The target was a DM13 domain-containing protein from Tylenchomorpha.

Target sequence: MLQSGPIKVLDTKTIEVTEFTFLSDNLPAWFMVGKEIMPNAKGHIVPIFDKINKSFNCDSLREYHNETVTLRLPDPFDIKDVFWFAIFSIPRNIPLSHIYLPYNDMQLPPDLVNLQTPQCIWRRNIA

Starting nanobody, numbered sequentially along its chain: QVQLVESGGGLVQAGGSLRLSCAASGFTVRSNNMRWYRQAPGKEREWVAAITAGGGTTYYADSVKGRFTISRDNAKNTVYLQMNSLKPEDTAVYYCNVTRIDESGELKSYWGQGTQVTVSA

The predicted pose of the binder on its target:
């Protein structure tokens, strides 16, 4: 099962997925963004941001039960640089859910956190 | 209030042409990525074409590349899909789409009601 409440864009680097529920069915998945027009394995993993410890988690998604999850786009990307945001299974090369993002002059707050955000690397390259 | 209204669909013979329009209100098409999708009976909705904000770069699904052209008229706040060399497999309801971030910061996807395109053999 995969569902959420509203998705909030808090600033140009930060996305909040409210009331997130994800029940794994032995299907590894990640939050991902991409610069290509459609979700695909050339996308970039979006790490989960722990606001308390100021740390980033690049692992595939665990199970979530109505939890709010904070995400930060990996450097050097801002939300204006990408066309899509999705939950994507890299080994299966399929999107589980996706939203096409605005690529425009959006009125977004500036990045309030201003932390370097790691580029998460999945070891098998399917290029 | 964001609203998208598609028009220009109809019945046309294979090899023919149609031009779809998507009139937008509540935002400017120049400042937003705009997309066309279609949904044939019994199939999932599929992406057809996109035009990016600003410079207006265009992208197409492989199935329509070379036959369809997405464009816009910023003064009329309208996006177009010119469909040439139509085939029966192009028969579908065509939808215009925009995804925006609203004033509360929420990502929202907006769709028109769609316009039916029917291509007869």
């Amino acid at each position: 099962m995969l569902q959420s409440g509203p998705i909030k864009v808090l600033d140009t680097k930060t996305i909040e997925v409210t009331e997130f529920t994800f029940l794994s069915d032995n299907l590894p998945a990640w939050f991902m963004v991409g610069k290509e027009i459609m979700p695909n394995a050339k996308g970039h993993i979006v790490p989960i941001f722990d606001k308390i410890n100021k740390s980033f988690n690049c692992d595939s998604l665990r199970e979530y039960h109505n939890e709010t999850v904070t995400l930060r786009l990996p450097d050097p990307f801002d939300i204006k640089d990408v066309f899509w945001f999705a939950i994507f299974s890299i080994p299966r090369n399929i999107p589980l859910s996706h939203i096409y993002l605005p690529y425009n002059d959006m009125q977004l707050p500036p990045d309030l956190v201003n932390l370097q955000t790691p580029q998460c690397i999945w070891r098998r390259n399917i290029a | 209030q964001v609203q998208l209204v598609e028009s220009g669909g109809g019945l046309v013979q294979a090899g023919g042409s149609l031009r779809l329009s998507c009139a937008a209100s509540g935002f400017t098409v120049r400042s937003n990525n705009m997309r066309w999708y279609r949904q044939a009976p019994g199939k999932e909705r599929e992406w057809v074409a996109a035009i990016t904000a600003g410079g207006g770069t265009t992208y197409y699904a492989d199935s329509v590349k070379g036959r369809f052209t997405i464009s816009r008229d910023n003064a009329k706040n309208t996006v177009y899909l010119q469909m040439n060399s139509l085939k029966p497999e192009d028969t579908a309801v065509y939808y215009c789409n925009v995804t925006r971030i609203d004033e509360s910061g929420e990502l929202k996807s907006y769709w028109g009601q769609g316009t039916q395109v029917t291509v007869s053999a």

Every structure and binding outcome described here was computed, not measured.

The first round put histidine in place of the nanobody's Gly54, which had no steady contact, and tyrosine in place of its Ile101, which lay against target Val9, Pro102, Met106 and Leu108. In short, predicted binding was far worse, and the starting design was kept. No reliable model of the complex emerged, so neither substitution could be singled out.

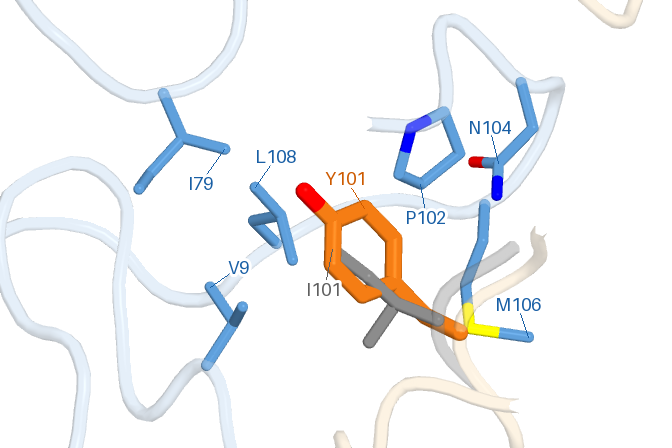
Tyrosine in place of Ile101, with the old side chain gray, the new one orange, and target residues including Val9, Pro102 and Leu108 blue. Dashes in these pictures mark polar contacts in a single prediction; a bond that most other predictions lack is treated as absent in the text.

The second round tried leucine in place of Ile101 and proline in place of Gly105, whose backbone hydrogen-bonded to that of target Val9. Relative to the starting design, modelled binding deteriorated sharply. The binder could not be placed with confidence. Proline lacks an amide hydrogen and restricts the backbone, so it may have disrupted that pairing.

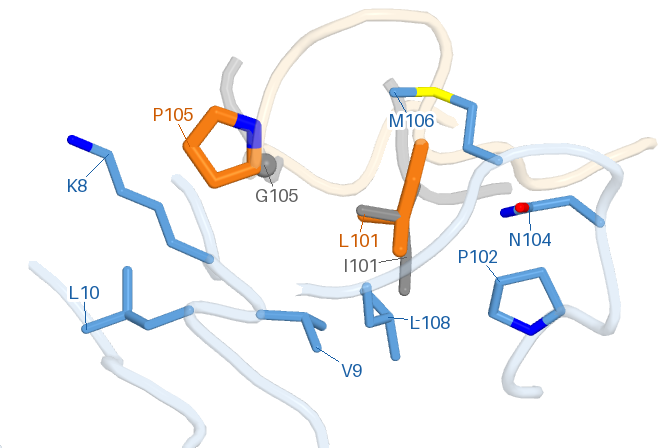
Leucine in place of Ile101 and proline in place of Gly105, near target Val9, Pro102 and Leu108.

The third round examined histidine in place of Gly54, tyrosine in place of Gly105, and proline in place of Thr99, which touched target Ile99 and Tyr100 and hydrogen-bonded to the latter's backbone. Predicted binding was enhanced, and all three were carried forward. His54 formed a hydrogen bond to target Asp105, while Pro99 gave up threonine's bond and rested against target Tyr100, Leu101 and Pro102. Tyr105 kept the backbone pairing and reached target Leu108 and Pro109, and the binder's Arg35 engaged target Ile37. The broader contact probably helped, though the credit could not be divided.

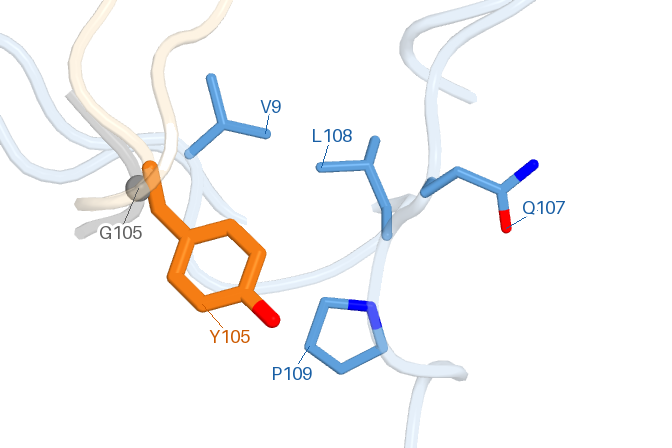
Tyrosine in place of Gly105, near target Val9, Leu108 and Pro109.

The fourth round put leucine in place of both Pro99 and Ile101, which shared target Pro102 as a partner. With these, the binder was expected to bind far less avidly than the best design so far. No dependable complex was found; losing proline's restraint on the CDR3 loop was one possible cause.

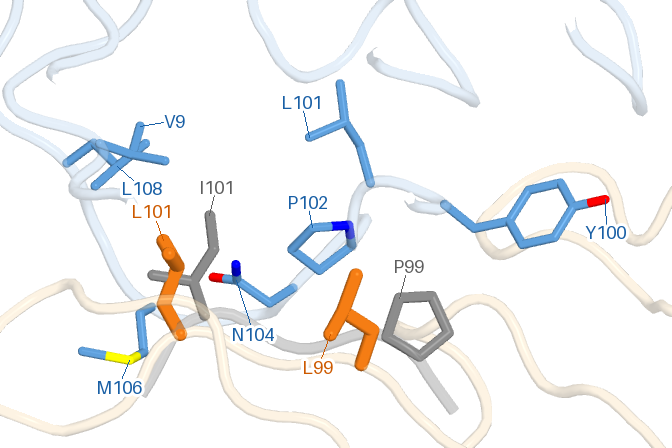
Leucine in place of Pro99 and Ile101, near target Val9, Tyr100 and Pro102.

Next came methionine in place of Tyr59, which touched target Ile37, and glutamate in place of Tyr105, which covered target Leu108 and Pro109. The computed verdict was a heavy loss. The binding arrangement was uncertain, but trading two rings for a flexible chain and a charge may have served these nonpolar partners poorly.

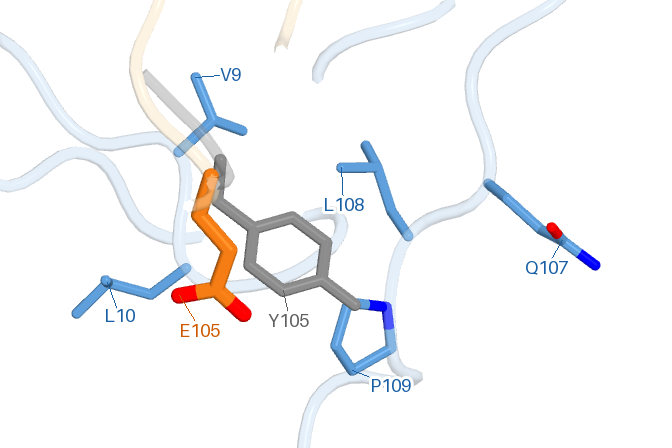
Glutamate in place of Tyr105, near target Val9, Leu108 and Pro109.

The sixth round put serine in place of Ile101 and arginine in place of Tyr105, both in contact with target Val9 and Leu108. The pair seemed strongly unfavorable to predicted binding. It yielded no convincing complex, plausibly because two polar side chains now faced a hydrophobic patch.

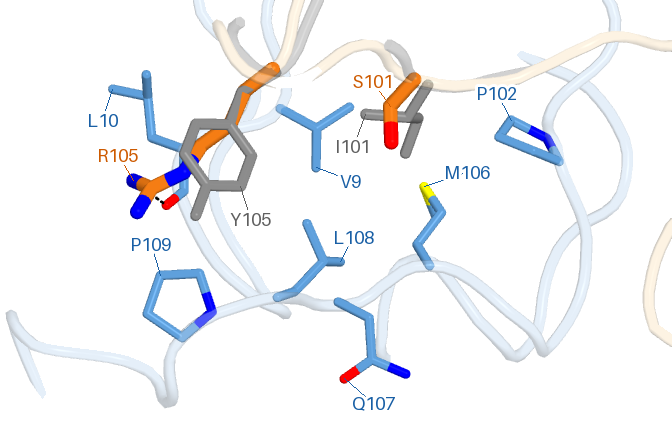
Serine in place of Ile101 and arginine in place of Tyr105, near target Val9, Leu108 and Pro109.

The seventh round tried valine in place of Ala50, beside target Ile37, and glutamate in place of Leu107, which paired with the backbone of target Ile7 and nestled among target Ile7, Val9, Ile99 and Leu101. Put briefly, the prediction was much worse. No trustworthy placement resulted, although the cost of burying a carboxylate among aliphatic side chains offered a likely reason.

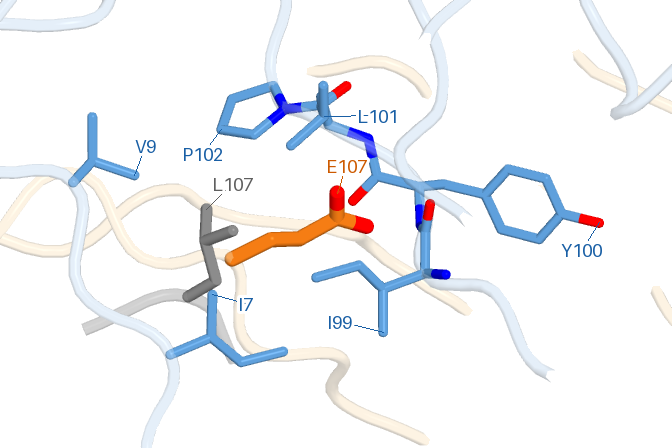
Glutamate in place of Leu107, overlaid on the earlier design's pose, near target Ile7, Val9 and Ile99.

The eighth round combined glutamate in place of His54, glycine in place of Pro99 and lysine in place of Glu106. On the target, the histidine had bonded to Asp105, the proline had lain along Tyr100 to Pro102, and the glutamate had touched Pro6 and Lys8. Against the best design so far, computed binding declined. Glu54 found no steady partner, Gly99 only grazed the target, and the binder's Arg35 released target Ile37, whereas Lys106 kept both neighbors. The lost contacts were the likelier cause.

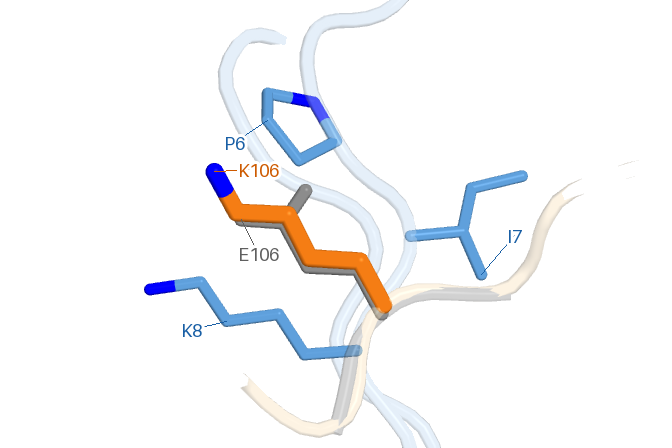
Lysine in place of Glu106, near target Pro6, Ile7 and Lys8.

Under examination in the ninth round were tyrosine in place of Arg35, which touched target Ile37 and Tyr100 and bonded to the former's backbone, and isoleucine in place of Leu107, in the aliphatic cluster around target Val9. Modelled binding was greatly enhanced, and this became the best design so far. Tyr35 touched only target Tyr100, and the binder's Ala50 left target Ile37. Ile107 kept its backbone bond and met target Val9, Ile99 and Pro102. Contacts alone did not explain the gain; perhaps a neutral ring was cheaper to bury than arginine, or the β-branched isoleucine favored strand pairing.

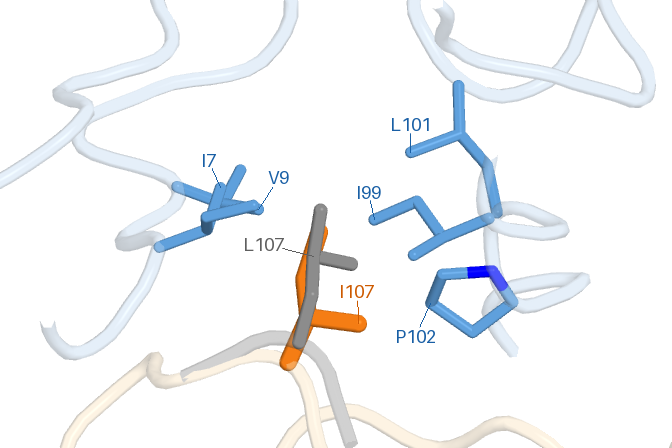
Isoleucine in place of Leu107, near target Ile7, Val9, Ile99 and Pro102.

The tenth round put asparagine in place of Arg100, which brushed target Pro102 and Asp105, and leucine in place of Ile101, then against target Val9, Pro102 and Met106. So altered, the binder was expected to bind about as before, and neither was adopted. Asn100 hydrogen-bonded to target Asn104, and the leucine kept isoleucine's partners. This tolerance suggested that the same leucine's companions had done the damage in the second and fourth rounds, although the backgrounds differed.

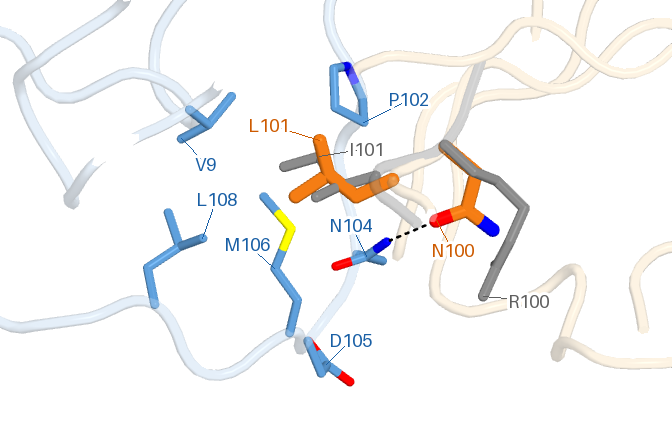
Asparagine in place of Arg100 and leucine in place of Ile101, near target Val9, Pro102 and Asn104.

The eleventh round assessed arginine in place of Tyr35, serine in place of Ala53 and arginine in place of Glu106. The old residues touched target Tyr100, Tyr103, and Pro6 with Lys8, respectively. The predicted verdict was a large loss. Without a credible complex the cause stayed open, though the return to Arg35 undid part of the ninth round.

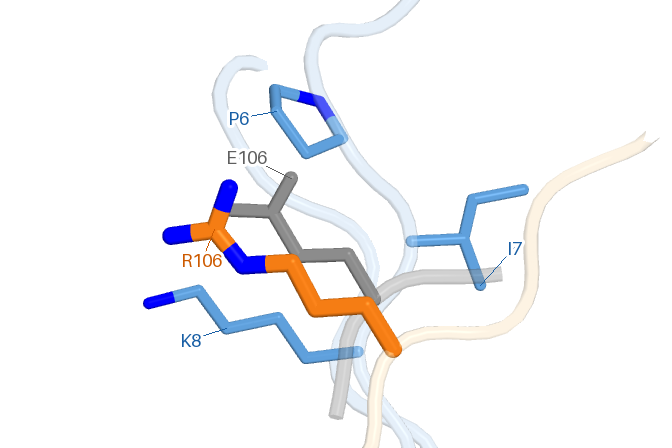
Arginine in place of Glu106, overlaid on the earlier design's pose, near target Pro6 and Lys8.

The twelfth round put tyrosine in place of Ile101, still against target Val9, Pro102 and Met106, and leucine in place of Tyr105, then against target Met106 and Pro109. The pair appeared favorable to computed binding and was carried forward. Tyr101 touched target Val9, Pro102 and Leu108, while Leu105 kept the backbone bond and target Pro109. Since Tyr101 had been part of a large loss in the first round, its value probably depended on context, perhaps including the smaller neighbor at 105.

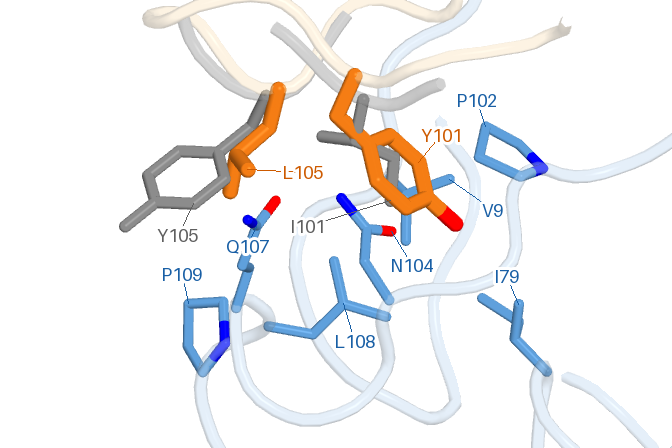
Tyrosine in place of Ile101 and leucine in place of Tyr105, near target Val9, Pro102, Leu108 and Pro109.

The thirteenth round tried tryptophan in place of Tyr59, which spanned target Ile37 and Phe83, and isoleucine in place of Pro99, against target Tyr100 and Pro102. In a word, the prediction was worse. Trp59 lost target Phe83, whereas the isoleucine kept proline's partners. A poorer ring fit or a looser loop could have been responsible.

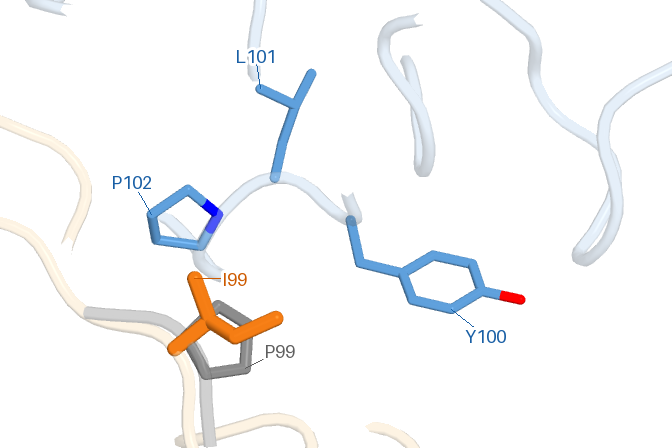
Isoleucine in place of Pro99, near target Tyr100, Leu101 and Pro102.

The fourteenth round put arginine in place of Tyr101, on target Val9, Pro102 and Leu108, and aspartate in place of Glu106, on target Pro6 and Lys8. Relative to the best design so far, predicted binding fell steeply. Arg101 bonded to the backbone of target Gln107 and Asp106 formed a salt bridge with target Lys8, but the arginine lost target Val9 and Pro102, and the binder's Leu105 lost target Pro109. New polar bonds, which compete with water, apparently could not repay the lost packing.

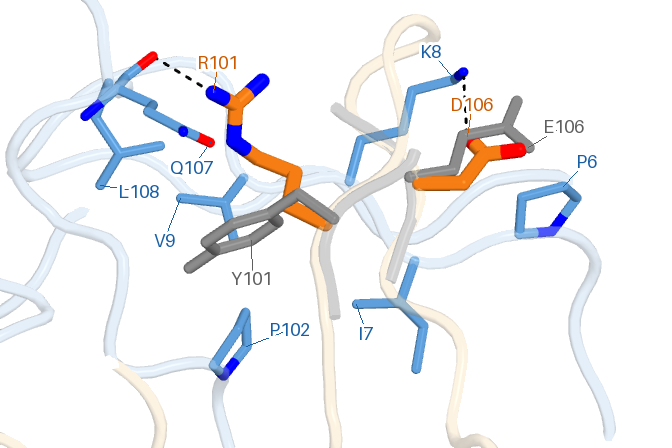
Arginine in place of Tyr101 and aspartate in place of Glu106, near target Lys8, Gln107 and Leu108.

The fifteenth round examined isoleucine in place of Tyr101 and serine in place of Leu105, residues that reached target Leu108 and Pro109, respectively. Modelled binding was diminished. The isoleucine touched target Met106 instead of Leu108, and the serine retained only the backbone bond, suggesting that covering the target's Leu108 and Pro109 mattered.

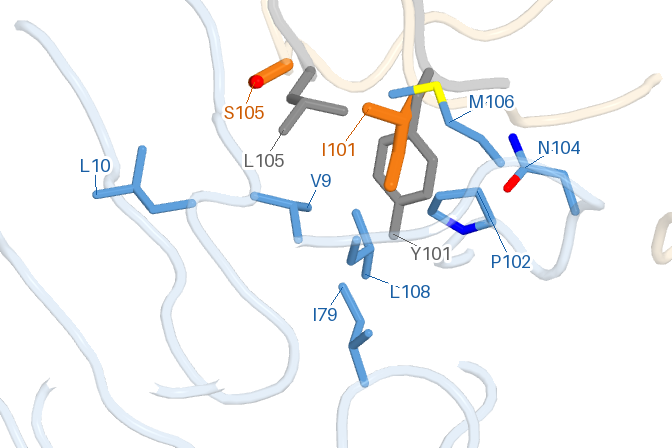
Isoleucine in place of Tyr101 and serine in place of Leu105, near target Val9, Pro102 and Met106.

The sixteenth round put aspartate in place of Asn33, which skimmed target Phe83, Leu101 and Tyr103, and arginine in place of Tyr35, on target Tyr100. With both, the binder was predicted to hold the target far less avidly. No well-defined complex emerged; two charges beside a largely aromatic surface may have been costly.

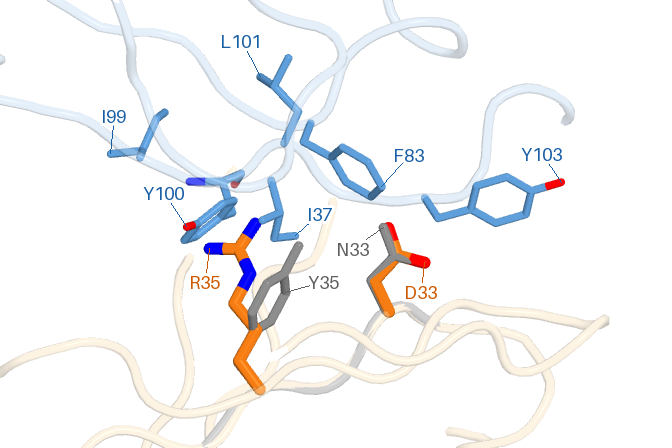
Aspartate in place of Asn33 and arginine in place of Tyr35, overlaid on the earlier design's pose, near target Phe83, Tyr100 and Tyr103.

The seventeenth round weighed asparagine in place of Tyr59, on target Ile37 and Phe83, and tryptophan in place of Leu105, on target Pro109. The computed verdict was a severe loss. Trp105 spread across target Met106 to Pro109, but Asn59 touched only target Ile37. Either the missing ring at 59 outweighed the added contact, or the bulky indole was itself a poor fit, as far as could be inferred.

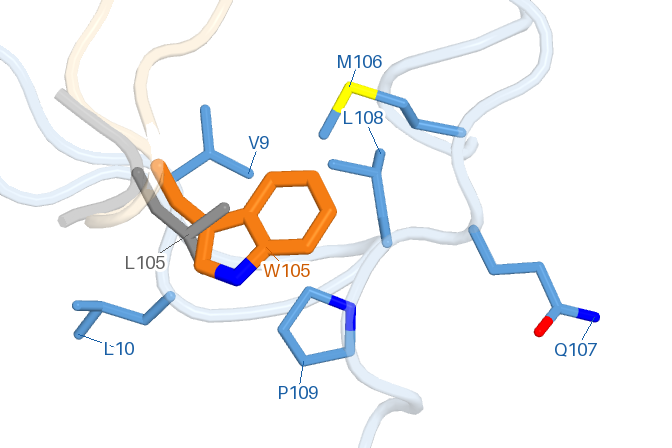
Tryptophan in place of Leu105, near target Met106, Gln107, Leu108 and Pro109.

The eighteenth round put arginine in place of Tyr35, on target Tyr100, and phenylalanine in place of Tyr101, on target Val9, Pro102 and Leu108. The combination seemed highly unfavorable to predicted binding. Phe101 kept tyrosine's partners, while Arg35 regained its bond to the backbone of target Ile37 and the binder's Tyr59 lost target Phe83. Arginine was the likelier cause, since every return to it accompanied a large loss, though it was never tested alone.

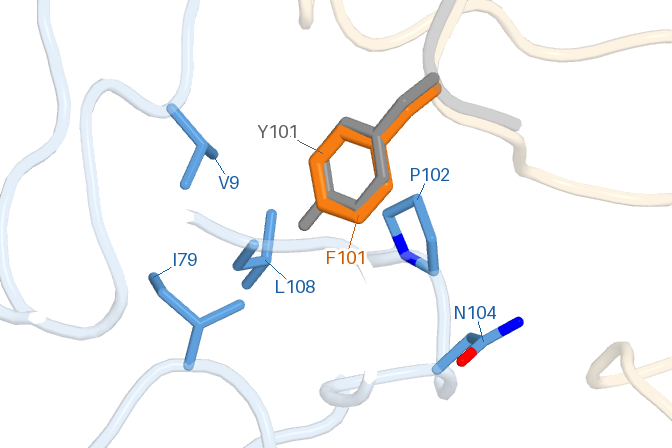
Phenylalanine in place of Tyr101, near target Val9, Pro102 and Leu108.

The best design overall came from the twelfth round. It carried Tyr35, His54, Pro99, Tyr101, Leu105 and Ile107, had a confidently modelled interface, and was predicted to bind far better than the start.

Final sequence: QVQLVESGGGLVQAGGSLRLSCAASGFTVRSNNMYWYRQAPGKEREWVAAITAHGGTTYYADSVKGRFTISRDNAKNTVYLQMNSLKPEDTAVYYCNVPRYDESLEIKSYWGQGTQVTVSA

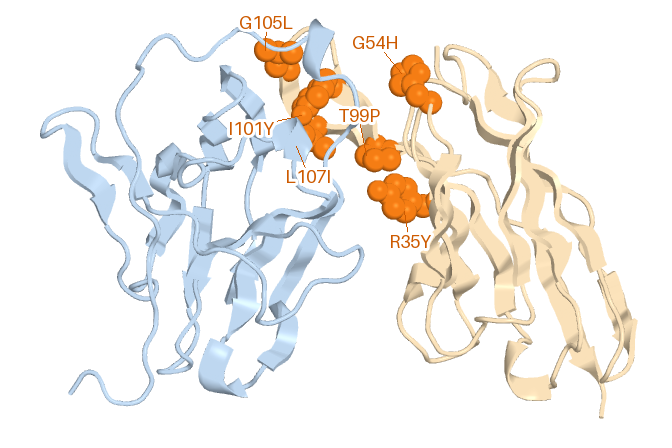
The final complex, with the target pale blue, the binder pale orange and the side chains that differ from the start as orange spheres.

The predictions favored a binder whose CDR3 paired with the backbone of target Val9 and Ile7 through positions 105 and 107 and covered the adjoining nonpolar surface. They preferred proline at binder position 99 against target Tyr100 and Pro102, tyrosine at 101 against target Val9, Pro102 and Leu108, leucine at 105 against target Pro109, and a branched aliphatic residue at 107 against target Val9 and Ile99. Aromatic residues carried much of the rest: binder Tyr35 and Tyr37 met target Tyr100, Trp47 met target Ile37 and Met38, His54 met target Tyr103, and Tyr59 spanned target Ile37 and Phe83.

The predictions disfavored designs with charge at binder positions 35, 101, 105 or 107, proline at 105, or a replacement for Pro99 or Tyr59, and extra polar bonds did not make up for lost hydrophobic contact. Because substitutions always came in groups, these preferences applied to combinations more securely than to any single residue.